# Mutational analysis of a nanobody against a bacterial large polyvalent protein associated domain

The target is a bacterial large polyvalent protein associated domain-containing protein, possibly a single domain of it, with the sequence: MENNIVLSIRTKRRPDEVWYCREFWTGDSRDGLFLNGDGYHYFEMLGDGVVQKAFEYYENDEGEEKVTPTPELIGINWFEFFGFEDEELLENVLEHEFSYVEQLVKKS

The starting binder is a nanobody (VHH) of 113 residues: QVQLQESGGGLVQAGGSLRLSCAASGNTRIINVMGWYRQAPGKEREFVAAINRDGLSIYADSVKGRFTISRDNAKNTVYLQMNSLKPEDTAVYYCASYHKGYWGQGTQVTVSS

Predicted structure:
Amino acid sequence: MENNIVLSIRTKRRPDEVWYCREFWTGDSRDGLFLNGDGYHYFEMLGDGVVQKAFEYYENDEGEEKVTPTPELIGINWFEFFGFEDEELLENVLEHEFSYVEQLVKKS
Amino acid sequence: QVQLQESGGGLVQAGGSLRLSCAASGNTRIINVMGWYRQAPGKEREFVAAINRDGLSIYADSVKGRFTISRDNAKNTVYLQMNSLKPEDTAVYYCASYHKGYWGQGTQVTVSS
């Protein structure tokens, strides 16, 4: 397993470059309303893995979207806190997808 | 599979303290990050604190300086020391694994003025 020191090289990004990603949440939402639904954590990260912004996203069976900020993760190095073994959970997303999710916070 | 059991909730006066415990059993090797969430009546669950296997911890702003999360890996138990309690801390407190979606049944904390 690769350590946090080489993570910017693995992403092929400068350590201070901004990128956007998400990871699948494990099924149930924090409020218990989305059982076995699709859930994701969206991140704006620096190239070295430091979280700049973070949001929980989930969608109910009726297509209603709910987004909750997770500010407790801001400033944490994602790979340090969650561990190297989880690095393949992150998938890249486009900036406009991240921006869409961020705008949903304002509507809730 | 993992089972989580909370204990330590109760009634306390404002300014008081409580210590919550969450004992994990089952296949606990798959748990890295454990945390506490709370839900007040009419509100969504909100994050309180989390701790990883190495003891690195994070807190919601509303509890920083008052609450301390800690972990005893030998006992597979996570603790939440809650000091300087306020009426707005009244909620059901849930223990949870962060990534695997295991949740305890919750323990009631009630802070009277």
């Amino acid at each position: 397993m690769e350590n946090n020191i080489v993570l910017s090289i693995r992403t092929k990004r400068r350590p201070d470059e901004v990128w956007y990603c998400r990871e699948f949440w494990t099924g149930d939402s924090r409020d218990g309303l989305f059982l076995n639904g699709d859930g994701y954590h969206y991140f704006e990260m620096l190239g070295d893995g430091v979280v700049q912004k973070a949001f929980e996203y989930y969608e109910n069976d009726e297509g209603e979207e709910k987004v909750t900020p997770t500010p407790e993760l801001i400033g944490i190095n994602w790979f340090e806190f969650f561990g190297f073994e989880d690095e393949e959970l992150l998938e890249n997303v486009l900036e406009h997808e991240f921006s869409y999710v961020e705008q949903l916070v304002k509507k809730s | 599979q993992v089972q989580l059991q909370e204990s330590g909730g109760g009634l306390v006066q404002a300014g008081g303290s409580l210590r919550l415990s969450c004992a994990a059993s089952g296949n606990t090797r798959i748990i890295n990050v454990m945390g506490w969430y709370r839900q007040a009546p009419g509100k969504e669950r909100e994050f309180v604190a989390a701790i990883n296997r190495d003891g690195l911890s994070i807190y919601a702003d509303s509890v920083k300086g008052r609450f301390t999360i800690s972990r005893d890996n030998a006992k597979n138990t996570v603790y939440l020391q809650m000091n300087s309690l306020k009426p707005e801390d009244t909620a059901v407190y849930y223990c949870a694994s962060y990534h695997k979606g295991y949740w305890g049944q919750g323990t009631q904390v009630t802070v009277s003025s």

The target site combines a helical region, including E72, L73, F81 and F82, with strand residues such as E23, W25, T26 and H41 and a charged loop from D28 to L33. Initially, the binder's CDR1 and CDR2 gather around target F81 and F82, CDR3 reaches toward the strands, and framework residues meet the loop. Both chains are numbered sequentially, without an antibody numbering scheme.

All structures and effects come from computation, and none has been measured experimentally. Each variant mutates the binder and is compared with the baseline, the best design up to that point.

## The CDR loops around target F81 and F82

The CDR2 mutation A50P underperforms in silico. Binder A50 only grazes target F81, yet with proline the complex can no longer be modelled reliably. Proline removes a backbone NH and restricts the chain, so the cost may lie in the local fold.

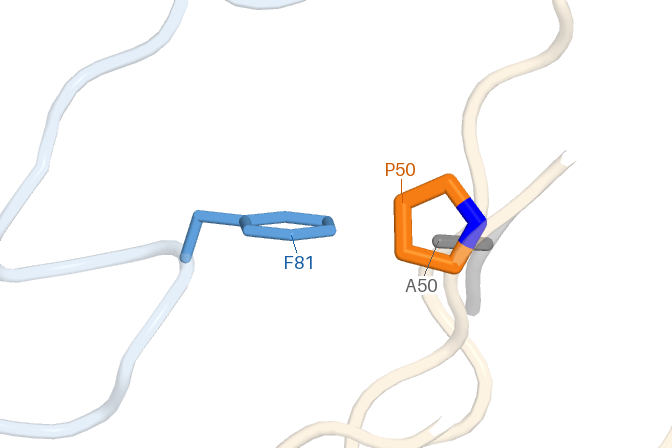
A50P is shown near target F81, with the old side chain gray, the new one orange and target residues blue. Each close-up shows one of several predicted models, with close polar atoms joined by dashes; some don't hold up in repeat predictions, and the text doesn't count them.

N32Q/G101T is superior by the score and becomes the baseline. In CDR1, N32 hydrogen-bonds to the backbone of target F82, whereas the longer glutamine bonds to the backbone of target F81 and rests against F82 and G83. In CDR3, position 101 goes from marginal contact with target T26 to a hydrogen bond between their backbones. Either change could contribute, and this variant cannot separate them.

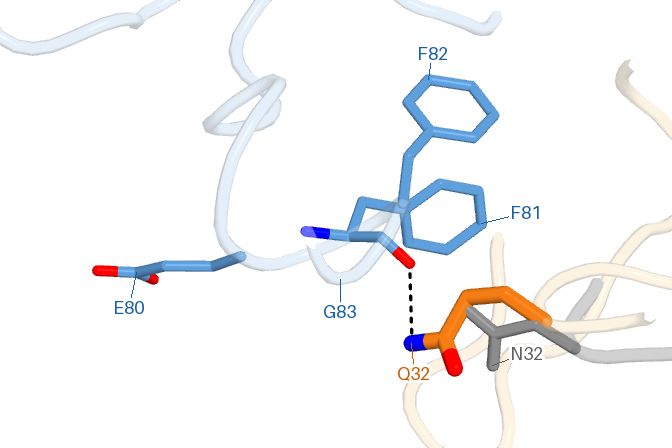
N32Q is shown with target E80, F81, F82 and G83.

The predicted effect of N52E/L56K in CDR2 is strongly negative. Both original residues lie against target F81, and N52 also hydrogen-bonds to its backbone. The variant has no dependable binding geometry. Charges are plausibly unwelcome around this aromatic ring, although neither mutation can be blamed individually.

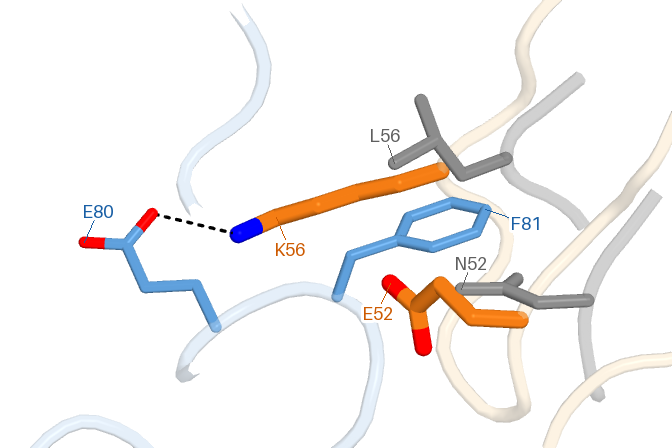
N52E/L56K is shown with target E80 and F81.

Q32L leaves predicted affinity essentially unchanged and is not retained. Leucine gives up the glutamine's contacts with target F81 to G83 and meets target F84 instead, while binder H99 gains contact with target W25. The new nonpolar contacts may offset the lost hydrogen bond.

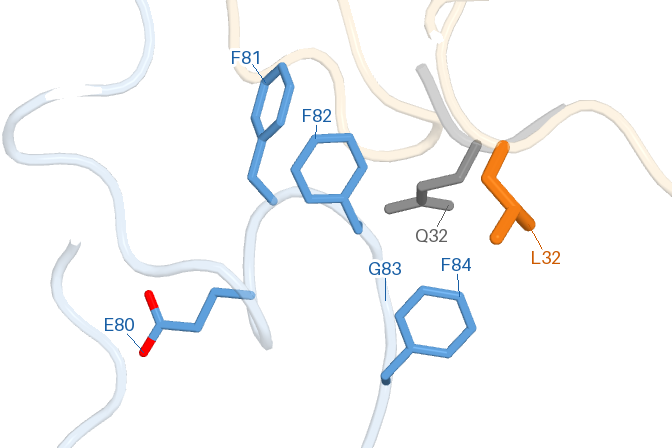
Q32L is shown with target residues E80 to F84.

## Position 98 and the CDR2 surface

Y98E, in CDR3, scores on a par with the baseline and is set aside. The tyrosine lies against target E23, W25 and F82, whereas glutamate finds no lasting partner. Neighbors may compensate: binder H99 meets target W25 and binder K100 hydrogen-bonds to the backbone of target D28. However, K100 also approaches the like-charged target R30, and binder W103 loses contact with D28.

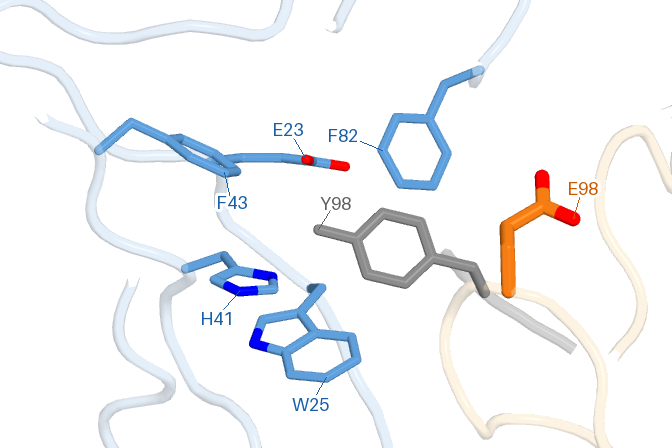
Y98E is shown with target E23, W25, H41, F43 and F82.

Y98F is inferior by the score. Phenylalanine keeps the contact with target F82 but loses those with E23 and W25. The missing hydroxyl may help position the ring, and the potentially compensating contacts of Y98E do not appear here.

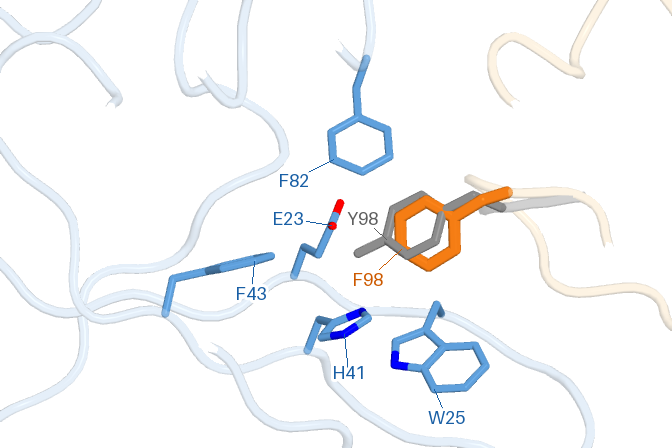
Y98F is shown with target E23, W25, H41, F43 and F82.

With N52V, predicted affinity decreases sharply. Valine cannot reproduce the asparagine's side-chain hydrogen bonding at the backbone of target F81, and no reliable complex emerges. A nonpolar group alone appears insufficient here.

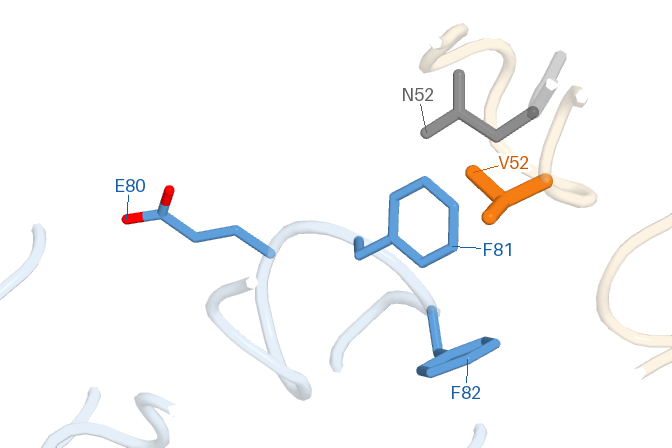
N52V is shown with target E80, F81 and F82.

The CDR2 mutation I58V outperforms the baseline in silico and replaces it. Valine preserves the isoleucine's contacts with target E72 and F81 and adds target I76. Elsewhere, binder R45 forms a main-chain hydrogen bond with target D31, binder F47 meets target R30, and binder Y98 hydrogen-bonds to that arginine. Removing one carbon may let the whole face settle more closely.

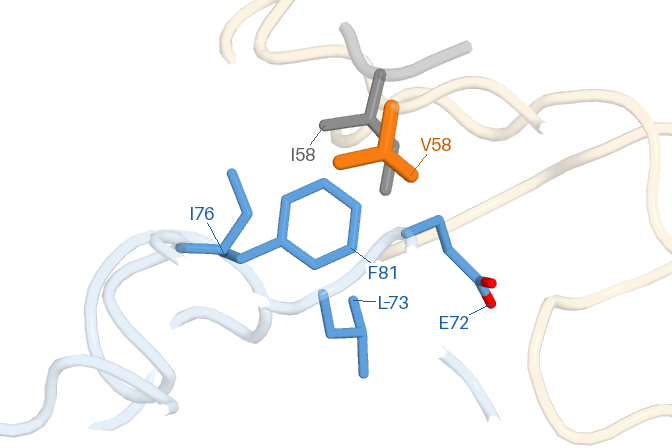
I58V is shown with target E72, L73, I76 and F81.

N52V, repeated on this baseline, is strongly disfavored by the calculation. The asparagine now hydrogen-bonds to the backbones of target E80 and F81, and its replacement again leaves the binder's placement uncertain. The dependence on N52 therefore holds with either residue at position 58.

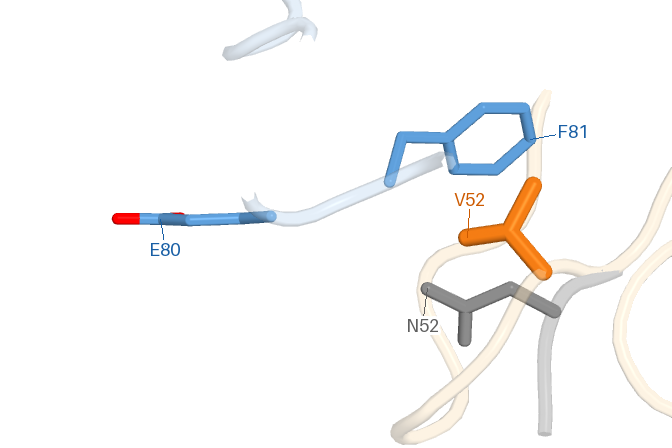
N52V is shown near target E80 and F81, with the variant superimposed on the earlier design's pose.

## CDR3, CDR2 and their polar contacts

Y98T underperforms by a wide margin in silico. In this baseline the tyrosine hydrogen-bonds to target R30 and E72 and lies against L73 and F82, while the short threonine makes no persistent contact. Binder H99 and K100 pick up target E23 and W25, respectively, but framework residues E44 and R45 lose target D31. The tyrosine may now help hold the wider interface in place.

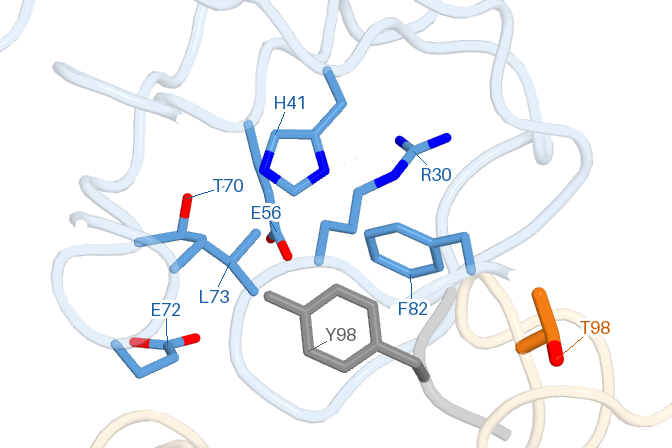
Y98T is shown with target residues including R30, E72, L73 and F82.

The predicted effect of H99N is roughly neutral, and the baseline stands. Histidine contacts target W25 and F82, with a backbone hydrogen bond to W25. Asparagine keeps only the packing with W25, and binder W103 loses target D28. These losses do not explain why the score holds.

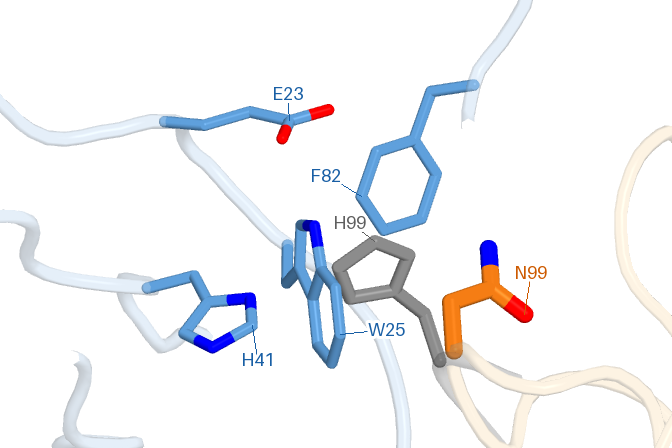
H99N is shown with target E23, W25, H41 and F82.

T101V is far inferior by the score. Valine has nearly the shape of threonine but lacks its hydroxyl, and the hydrogen bond to the backbone of target T26 gives way to a faint contact. Although binder H99 gains target E23, the Y98 bond to target R30, the H99 bond to target W25 and the V58 contact with target I76 all disappear. The hydroxyl probably helps anchor CDR3.

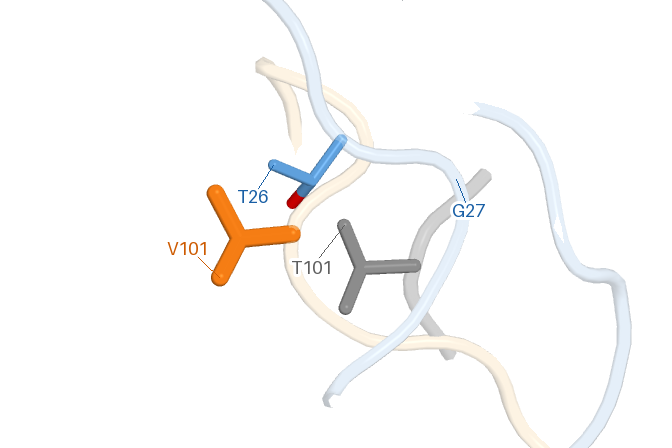
T101V is shown with target T26 and G27.

Predicted affinity decreases steeply with N52K. The asparagine's bonds to the backbones of target E80 and F81 give way to an unresolved binding mode. Lysine can donate hydrogen bonds, but is probably too long and too highly charged for a position that seems to need a compact, neutral amide.

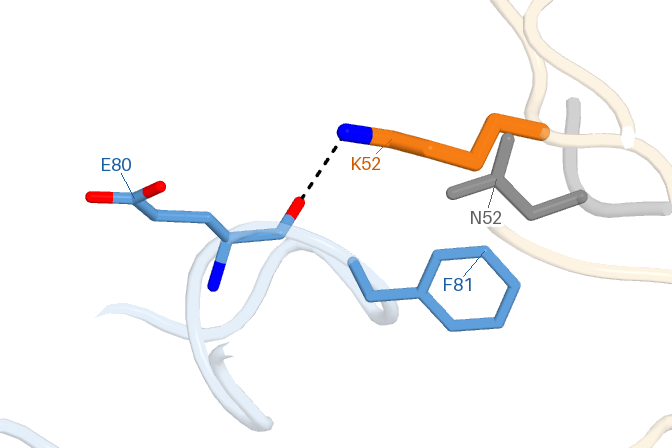
N52K is shown with target E80 and F81.

H99L has a large negative predicted effect. Leucine loses the histidine's contacts with target W25 and F82 and only brushes T26. Binder V58 also leaves target I76, and Y98 loses its bond to target R30. Since asparagine is tolerated, position 99 appears to prefer a flat, polar group to a branched aliphatic one.

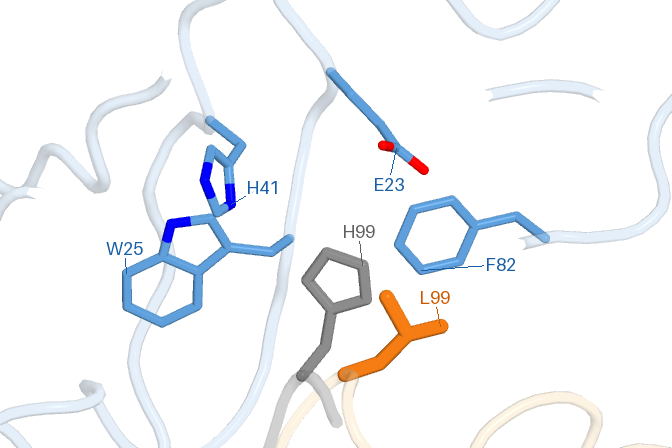
H99L is shown with target E23, W25, H41 and F82.

S57T/Y98F is heavily disfavored by the calculation. In CDR2, S57 has no regular partner and threonine only skims target F81. Phenylalanine cannot make the tyrosine's hydrogen bonds to target R30 and E72, and it leaves L73 and F82 for W25. Binder R45 also loses its salt bridge with target D28 and its contacts with D31. The result agrees with the earlier Y98F variant, but S57T may share the cost.

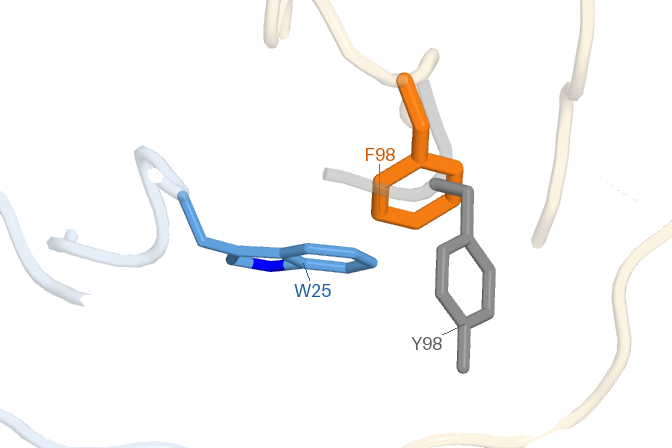
Y98F is shown near target W25, with the old binder superimposed on the new pose.

K100D underperforms in silico. The lysine runs along target D28, S29 and R30, forms a main-chain hydrogen bond with D28 and makes a salt bridge with target E56. Aspartate retains none of these and merely grazes target T26, while binder V58 and Y98 also lose contacts. A short acidic side chain is presumably a poor match for the carboxylates of target D28 and E56.

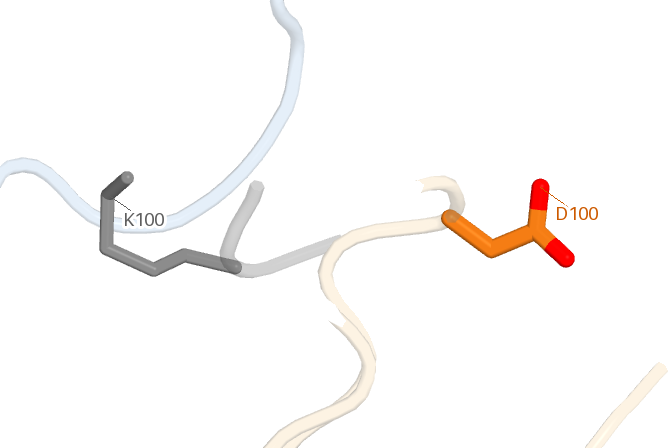
K100D is shown with the old binder superimposed on the new pose, with no target residue close enough to be drawn.

With K100R, predicted affinity increases, and the variant becomes the baseline. Arginine keeps the salt bridge with target E56, hydrogen-bonds to the backbone of target D28 and lies against R30 despite their like charges. Binder H99 exchanges its bond to target W25 for one to target H41, while binder E44 gains target L33 and Y98 gains target F81. The broad guanidinium group may serve the acidic partner and the loop backbone together better than lysine does.

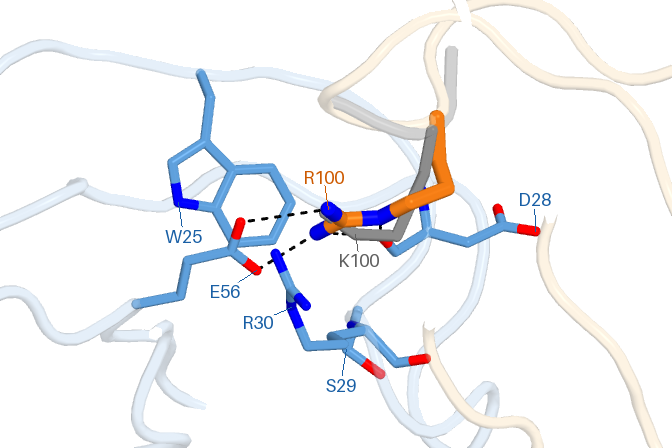
K100R is shown with target W25, D28, S29, R30 and E56.

## Positions 32 and 98 beside target F82

Q32H is about equivalent by the score and is not adopted. Histidine reproduces the glutamine's hydrogen bond to the backbone of target F81 and its contacts with F82 and G83. Together with Q32L, this suggests a permissive position.

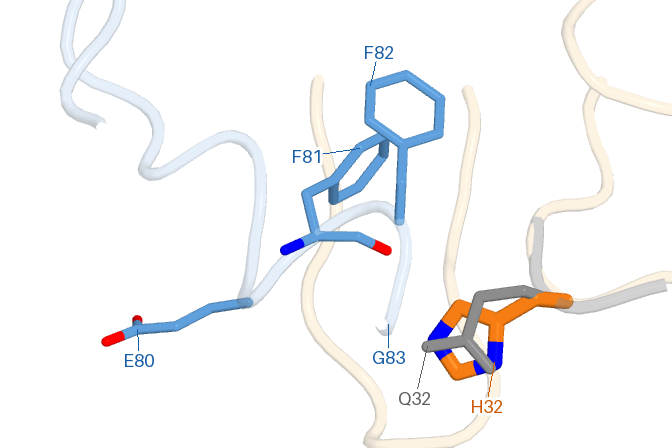
Q32H is shown with target E80, F81, F82 and G83.

Y98V is disfavored by the calculation. Valine keeps only target F82, losing the tyrosine's bonds to R30 and E72 and its contacts with L73 and F81. Binder H99 switches from target H41 to E23, and R100 adds contacts with target W25 and the D28 backbone, but binder R45 and V58 lose target G32 and I76, respectively. Valine presumably lacks both the reach and the polar tip needed to link the loop and helical regions.

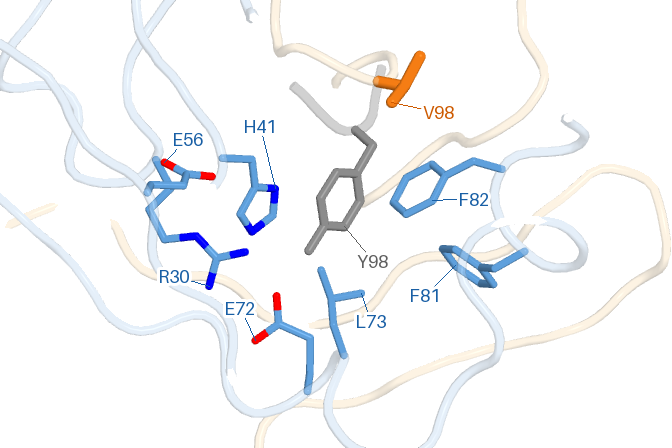
Y98V is shown with target residues including R30, E72, L73, F81 and F82.

## What the target asks of a binder

The best design, N32Q/I58V/K100R/G101T, has a confidently modelled interface and greatly outperforms the starting nanobody in silico. Its sequence is: QVQLQESGGGLVQAGGSLRLSCAASGNTRIIQVMGWYRQAPGKEREFVAAINRDGLSVYADSVKGRFTISRDNAKNTVYLQMNSLKPEDTAVYYCASYHRTYWGQGTQVTVSS

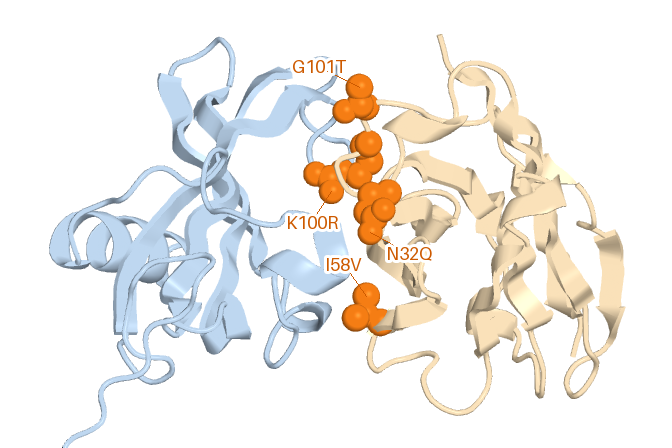
The final complex is shown with the target pale blue, the binder pale orange and the side chains that differ from the start as orange spheres.

Around target F81 and F82, the predictions favor nonpolar cover from binder V33, L56 and V58, with valine preferred to isoleucine at 58. They also favor asparagine at binder position 52, which bonds to the backbones of target E80 and F81. Binder position 32 accepts glutamine, histidine or leucine.

In CDR3, they favor tyrosine at 98 to bridge target R30 and E72, histidine or asparagine at 99 beside target W25, arginine at 100 to pair with target E56, and threonine at 101 to bond to the backbone of target T26. Framework residues E44, R45, F47 and W103 contact the target's charged loop, but their preferences are untested.

The predictions argue against proline at binder position 50, valine or lysine at 52, the charged pair N52E/L56K, leucine at 99, aspartate at 100 and valine at 101. Phenylalanine, threonine and valine are also disfavored at 98, where glutamate is neutral only in a background tested before the tyrosine's hydrogen bonds to target R30 and E72 appear.